# Fitting a helical minibinder to an HK97 gp10 family phage protein

This site on an HK97 gp10 family phage protein poses a problem of mixed chemistry. Its strands display a phenylalanine among polar side chains, while its loops offer arginines, small residues and exposed backbone. A binder has to cover the nonpolar patches while giving polar groups partners to replace the water they lose.

The target sequence: MTLNRLAANRETIARVQATRGLTVSERLVAGPAVADAREASRNGWTITYLDPYALAVVDARDGFTVTAQYSRASNGVTFAETSHGGNTRQVGRRNGVTLREQLRTILAPITPASDN

The starting minibinder, 82 residues long: SYRAQVEQIVLDLKKHPDGSPEAERRVEESLARLVAGLTPEQVAAAEEFMADLAEKEGLSGEKQRLLLRQFDEAYDAKEAAQ

Structure prediction before any mutation:
């Protein structure tokens, strides 16, 4: 049970890491987490875990970590957390804003916009 | 209705400590039955309702991730059977 999940997760991570140089059509089959991971990486976040439906990134400057799980049925984010200094907080659901929209806001560029 | 089934699943899990093997087995079985009975139009709504309820009931992150992972596994099994 758990050993099979760990093996599948590592194999999935290797496959997804290999997809970073893929064409647009190849990325369309990779899952929603890969699309968000690409944008987070462009915004300066370091990817620490990635599969088609799960993502973890960190701000390497201070260790602020963001994780997310995605739905296979809807491609939306179903659960997300932030973590910093051993303190973990769930990203709370809000009326009128999806969790994926909140995630994109959290994963905005980590360098000051005025200095670029 | 699937809402009543979801409520039962979430509240049953809430009553157990994290990592209970019996609770995890019951969640797996219950979600398999729930998802098998959903129409394709109902799947995303049922998942969203479960996720929202688990958050509102204050389930630990471990329990919330368990529910969502088992829902995905049940969904994959349903799709494979079709």
């Amino acid at each position: 049970m758990t050993l099979n999940r760990l093996a599948a997760n590592r194999e999935t991570i290797a496959r997804v890491q290999a997809t970073r140089g893929l064409t647009v059509s190849e990325r369309l089959v990779a899952g929603p987490a890969v699309a968000d991971a690409r944008e987070a990486s462009r915004n300066g976040w370091t990817i620490t875990y990635l599969d088609p439906y799960a993502l973890a990134v960190v701000d390497a400057r201070d260790g602020f970590t963001v994780t997310a799980q995605y739905s296979r049925a809807s491609n939306g984010v179903t659960f997300a957390e932030t973590s910093h200094g051993g303190n973990t907080r769930q990203v709370g659901r809000r009326n009128g804003v999806t969790l994926r929209e909140q995630l994109r806001t959290i994963l905005a560029p980590i360098t000051p916009a005025s200095d670029n | 209705s699937y809402r009543a089934q979801v409520e039962q699943i979430v509240l049953d899990l809430k009553k157990h400590p994290d990592g209970s093997p019996e609770a995890e087995r019951r969640v797996e079985e219950s979600l398999a039955r729930l998802v098998a009975g959903l129409t394709p139009e109902q799947v995303a709504a049922a998942e969203e309702f479960m996720a929202d309820l688990a958050e509102k009931e204050g389930l630990s992150g471990e329990k919330q991730r368990l529910l969502l992972r088992q829902f995905d596994e049940a969904y994959d099994a349903k799709e494979a059977a079709q």

All structures here were computed, as was every verdict on binding; nothing was measured.

The starting design met the target with its third and fourth helices. Each variant was made from the best design so far, the incumbent, and compared with it.

## D52I and E55S

The first variant removed two acids from binder helix 3. Both had rested against target R93, and E55 had also formed a salt bridge with it, hydrogen-bonded to its backbone and touched target Q90. Predicted binding was far weaker. No reliable bound pose emerged, though the loss of negative charge beside an arginine was a plausible cause.

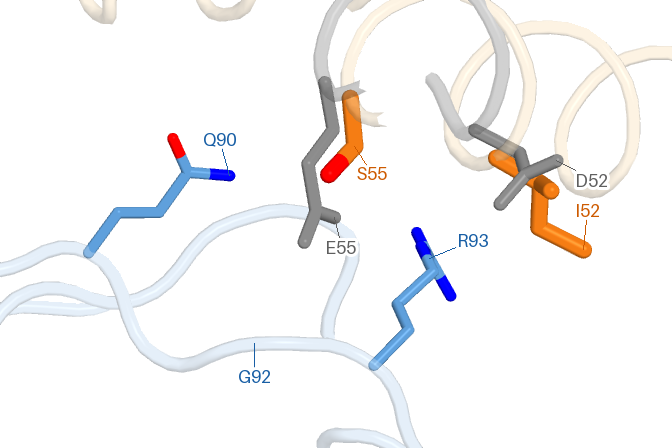
D52I and E55S near target Q90, G92 and R93, with old side chains gray, new ones orange and target residues blue. Each close-up shows one of several predicted models, with close polar atoms joined by dashes; the text counts only contacts that most of the models share.

## A51P and Y75R

Binder A51, in helix 3, had grazed target T78 and R93, while Y75, in helix 4, had lain against target R72 and A73. Together the substitutions were predicted to be strongly deleterious, and the binder's placement became uncertain. Proline may have disrupted the helix, or target R72 may have repelled the new arginine.

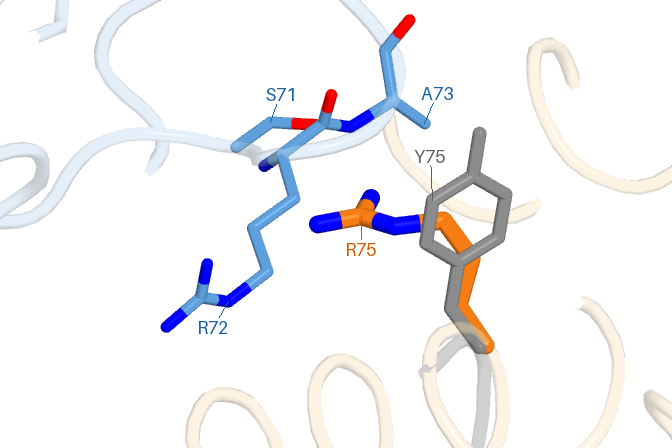
Y75R, overlaid on the earlier pose, with target S71, R72 and A73.

## E73A

Binder E73, in helix 4, had made no consistent contact with the target. Trimming it to alanine was predicted to strengthen binding, and this variant became the incumbent. The alanine made no lasting contact either, but binder V43 and A44 settled against target A73, and binder E47 against target S71. The effect was presumably indirect; the contacts did not reveal how it arose.

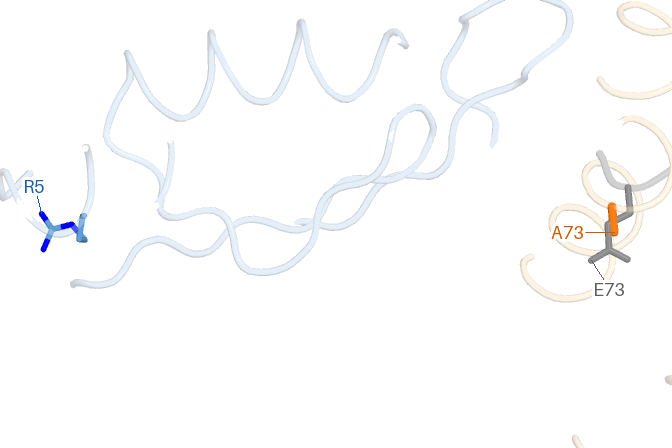
The binder's E73A substitution, shown with target R5.

## A44V and D72L

Binder A44, in helix 3, had sat against target A73, and binder D72, in helix 4, had brushed target Y70 and R72. With larger hydrophobic residues at both positions, predicted binding was greatly reduced. There was no dependable pose to inspect. Valine may have crowded the loop, and leucine could offer the nearby backbone no hydrogen bond.

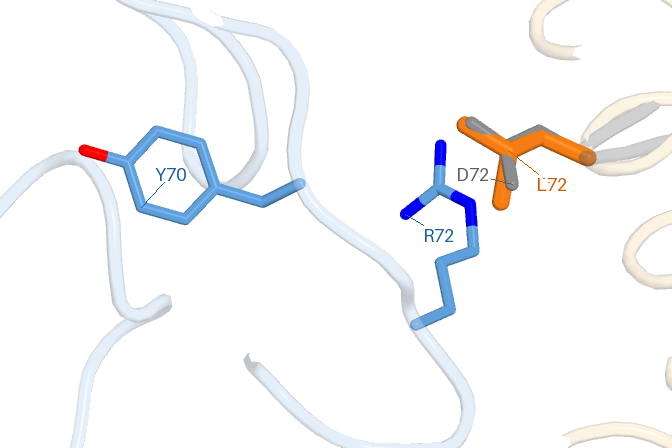
D72L, overlaid on the earlier pose, with target Y70 and R72.

## E55R and L68R

Arginine replaced both binder E55, the partner of target Q90 and R93, and L68, which had covered target T78 and F79 from helix 4. The pair was predicted to weaken binding severely, and the complex could not be modelled with confidence. Charge repulsion at R93 and the loss of a nonpolar partner for F79 were both reasonable suspects.

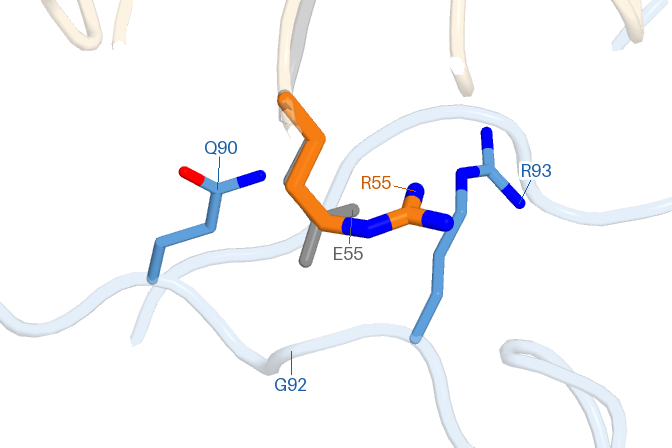
E55R, overlaid on the earlier pose, with target Q90, G92 and R93.

## E47N

Binder E47, in helix 3, had hydrogen-bonded to target S71 and nestled against both S71 and T78. Predicted binding was weaker with asparagine. The hydrogen bond survived without the packing, and target A73 lost binder V43 while gaining binder Y75. Asparagine is one carbon shorter, so it probably reached the serine without filling the space around it.

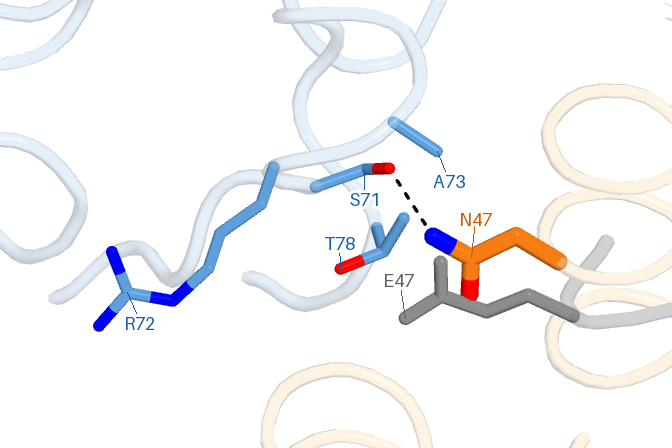
E47N with target S71, R72, A73 and T78.

## D52I

This time binder D52, which had leaned on target R93, became isoleucine with no accompanying change. The substitution was predicted to be highly deleterious and left no trustworthy pose. An acid beside that arginine probably mattered. D52I could therefore have accounted for the first variant's result, leaving the effect of E55S unknown.

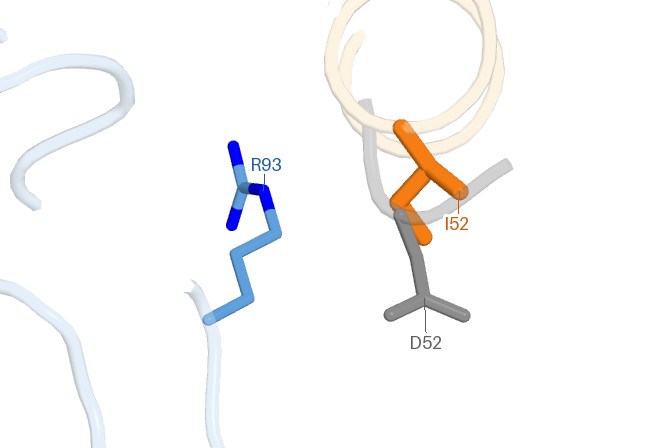
D52I beside target R93.

## E47L

Leucine took the place of binder E47, the residue in contact with target S71 and T78. Predicted binding was sharply reduced, and no convincing complex was found. Leucine's side chain cannot hydrogen-bond to a serine hydroxyl, which may explain why it fared worse than asparagine.

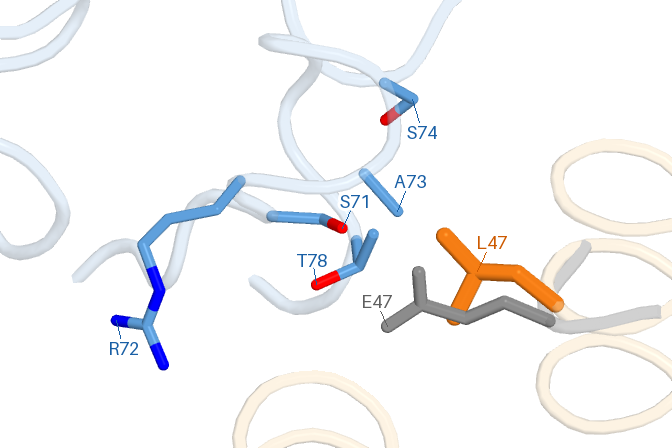
E47L with target S71, R72, A73, S74 and T78.

## Q64L

Binder Q64, in helix 4, had done two jobs, lying against target F79 and hydrogen-bonding to target Q90. Leucine here was predicted to weaken binding greatly. The pose was too uncertain to read, but although leucine could suit an aromatic neighbor, that apparently did not compensate for losing the amide that paired with Q90.

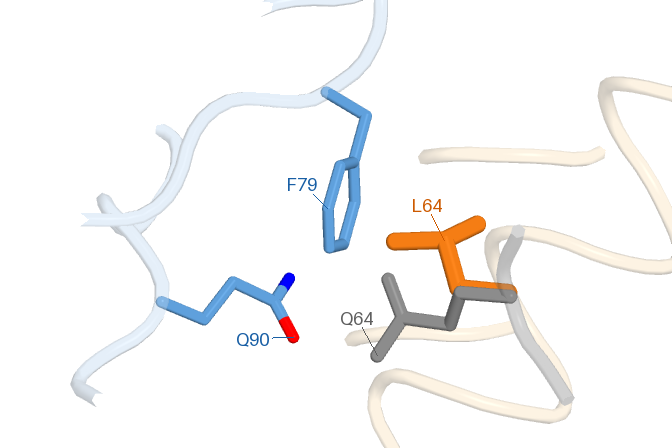
Q64L with target F79 and Q90.

## V43I and D72N

Binder V43, in helix 3, had touched target A73, while binder D72 had only skimmed target Y70 and R72. With isoleucine and asparagine in their places, predicted binding was much stronger, and both joined E73A in the incumbent.

N72 hydrogen-bonded to the backbone of target Y70 and R72 and pressed against R72. I43 only grazed target A73, which gained contact with binder Y75 and lost it with binder A44. Unlike a charged aspartate, asparagine can donate hydrogen bonds to backbone carbonyls. That was an attractive explanation, although neither substitution was tested alone.

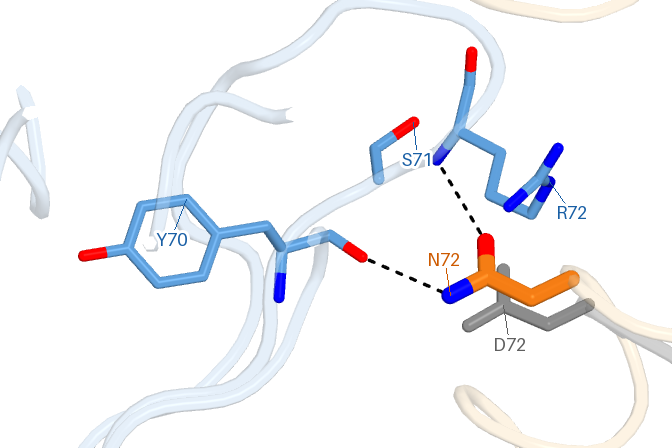
D72N with target Y70, S71 and R72.

## A51V and G61R

Two small binder residues grew: A51, at the fringe of target T78 and R93, and G61, in helix 4, just within reach of target F79 and E81. The combination was predicted to be strongly deleterious.

R61 formed a salt bridge with target E81 and touched F79, T88 and Q90, while V51 scarcely met R93. However, binder E47 lost its packing against target S71, as did binder E55 against Q90. The added bulk may have shifted helix 3, trading established contacts for less useful ones.

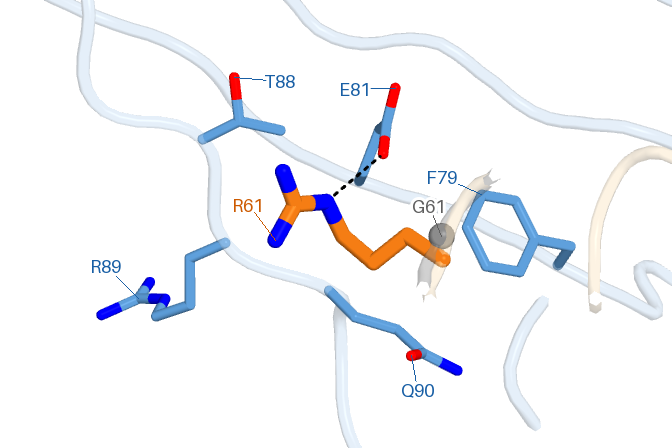
G61R with target F79, E81, T88, R89 and Q90.

## A51Q and D76Y

Binder A51, still in faint contact with target T78 and R93, became glutamine. Tyrosine replaced D76, which had made a salt bridge from helix 4 to target R72. Predicted binding was far weaker.

Q51 hydrogen-bonded to the backbone of target T78 and touched R93, Y76 lay against target Y53 and R72, and binder E79 took up a salt bridge with R72. Yet binder E47 and E55 lost the same packing as in the previous variant, hinting that a larger residue at 51 displaced its neighbors.

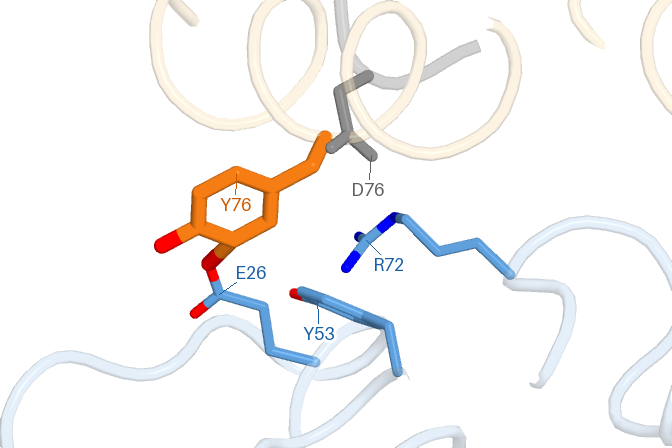
D76Y with target E26, Y53 and R72.

## E47Q and E55Y

Two binder glutamates changed together: E47, which had engaged target S71 and T78, and E55, which had engaged Q90 and R93. The pair was predicted to be beneficial, and both were carried forward.

Q47 kept the hydrogen bond and packing with target S71, consistent with glutamine preserving length and polarity. Y55 gave up the salt bridge and backbone hydrogen bond to target R93 but spread across Q90, G92 and R93. Its broad ring may have repaid that loss, though the two contributions could not be separated.

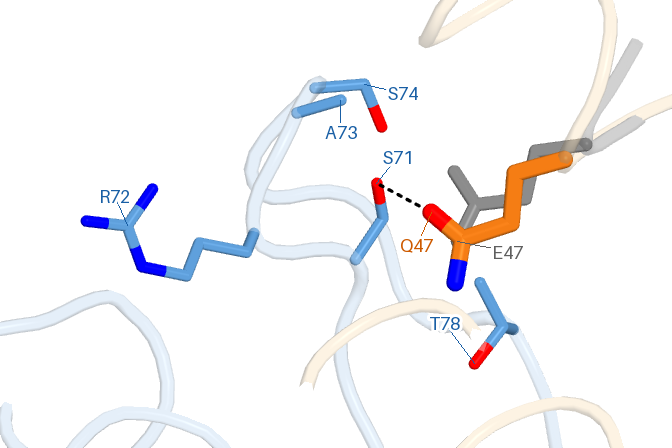
E47Q with target S71, R72, A73, S74 and T78.

## A44K and R65Y

In the new incumbent, binder A44 again rested on target A73. R65, in helix 4, lay against target Q69 and F79 and formed a salt bridge with E81. Substituting both was predicted to weaken binding substantially. K44 still touched target A73, but Y65 retained only Q69. Losing the F79 and E81 contacts probably hurt, and lysine's bulk may have added to the cost.

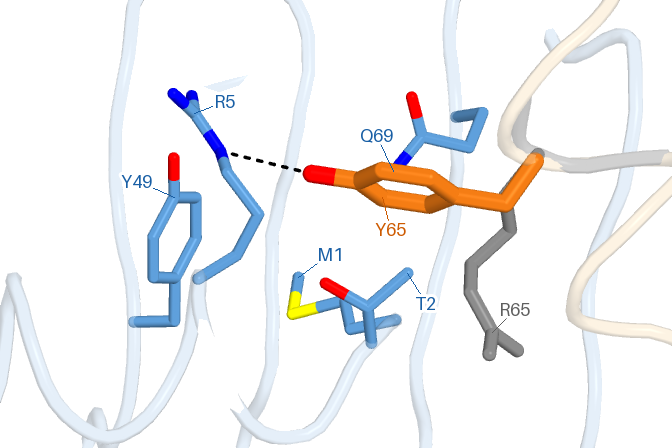
R65Y, with the old binder overlaid on the new pose, near target M1, T2, R5, Y49 and Q69.

## I43W and A51M

Binder I43 had abutted target A73, and A51 had lightly touched target T78 and R93. Once both were enlarged, predicted binding was greatly reduced.

W43 reached target R72 as well as A73, while M51 remained marginal. In binder helix 4, L68 exchanged target F79 for Q69, N72 lost its hydrogen bond to the backbone of target R72, and Y75 left target A73. Extra volume on one helix seemed to have unsettled the other.

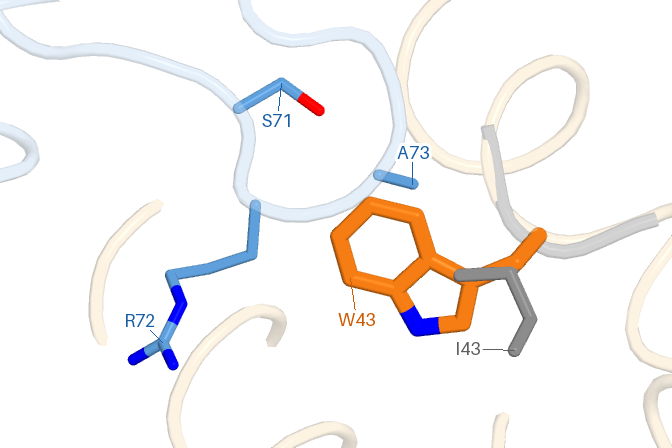
I43W with target S71, R72 and A73.

## A44L

Binder A44, whose methyl group had met target A73, became leucine. Predicted binding was weaker, even though leucine touched both target A73 and S74. The helix probably ran too close to this loop to house a larger side chain comfortably.

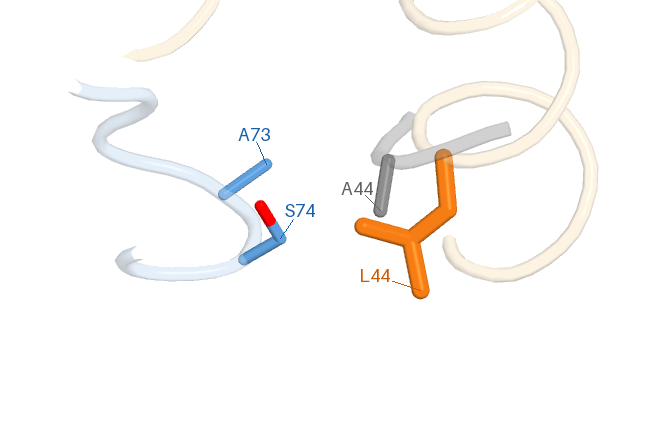
A44L with target A73 and S74.

## A44G

Glycine removed the methyl group that binder A44 had placed against target A73. This was predicted to be deleterious. G44 hardly reached that residue, and glycine also tends to destabilize helices. Taken with the leucine result, this suggested that alanine was about the size the space allowed.

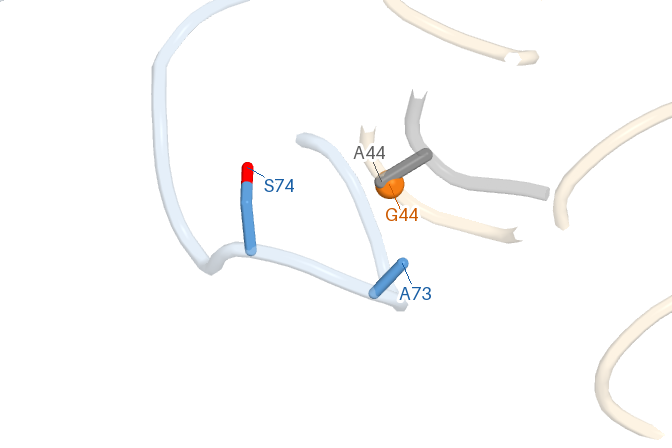
A44G with target A73 and S74.

## The design with V43I, E47Q, E55Y, D72N and E73A

The best design overall carried these five substitutions. Its predicted binding was far stronger than that of the start, and its interface was modelled with confidence.

Its sequence: SYRAQVEQIVLDLKKHPDGSPEAERRVEESLARLVAGLTPEQIAAAQEFMADLAYKEGLSGEKQRLLLRQFNAAYDAKEAAQ

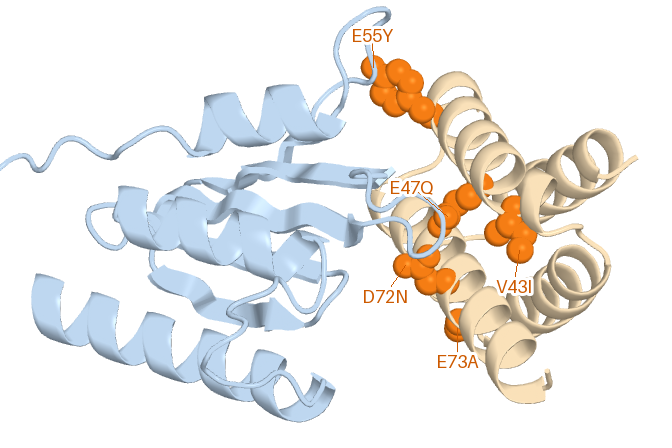
The final complex, with the target pale blue, the binder pale orange and side chains that differ from the start as orange spheres.

## What this target wants from a binder

Along the target stretch from Y70 to A73, the predictions favored neutral amides and a close fit: binder Q47 to reach S71, and N72 to hydrogen-bond to the backbone. Binder I43, A44 and Y75 gathered around target A73, with alanine preferred at 44 over both leucine and glycine.

Around target F79, the favored design kept a hydrophobic L68, a Q64 that also bonded to target Q90, and an R65 paired with target E81. The target's arginines kept acidic partners, binder E48 and D52 for R93 and binder D76 for R72, while an aromatic ring at binder position 55 covered target Q90, G92 and R93. Away from the contacts, alanine was preferred to glutamate at binder position 73.

The predictions argued against aliphatic replacements at binder positions 47, 52 and 64, and against shortening 47. Every variant that replaced A51 also fared much worse, though always alongside another substitution. Bulkier side chains often made new contacts while predicted binding fell, so each gain was best weighed against what the rest of the interface lost.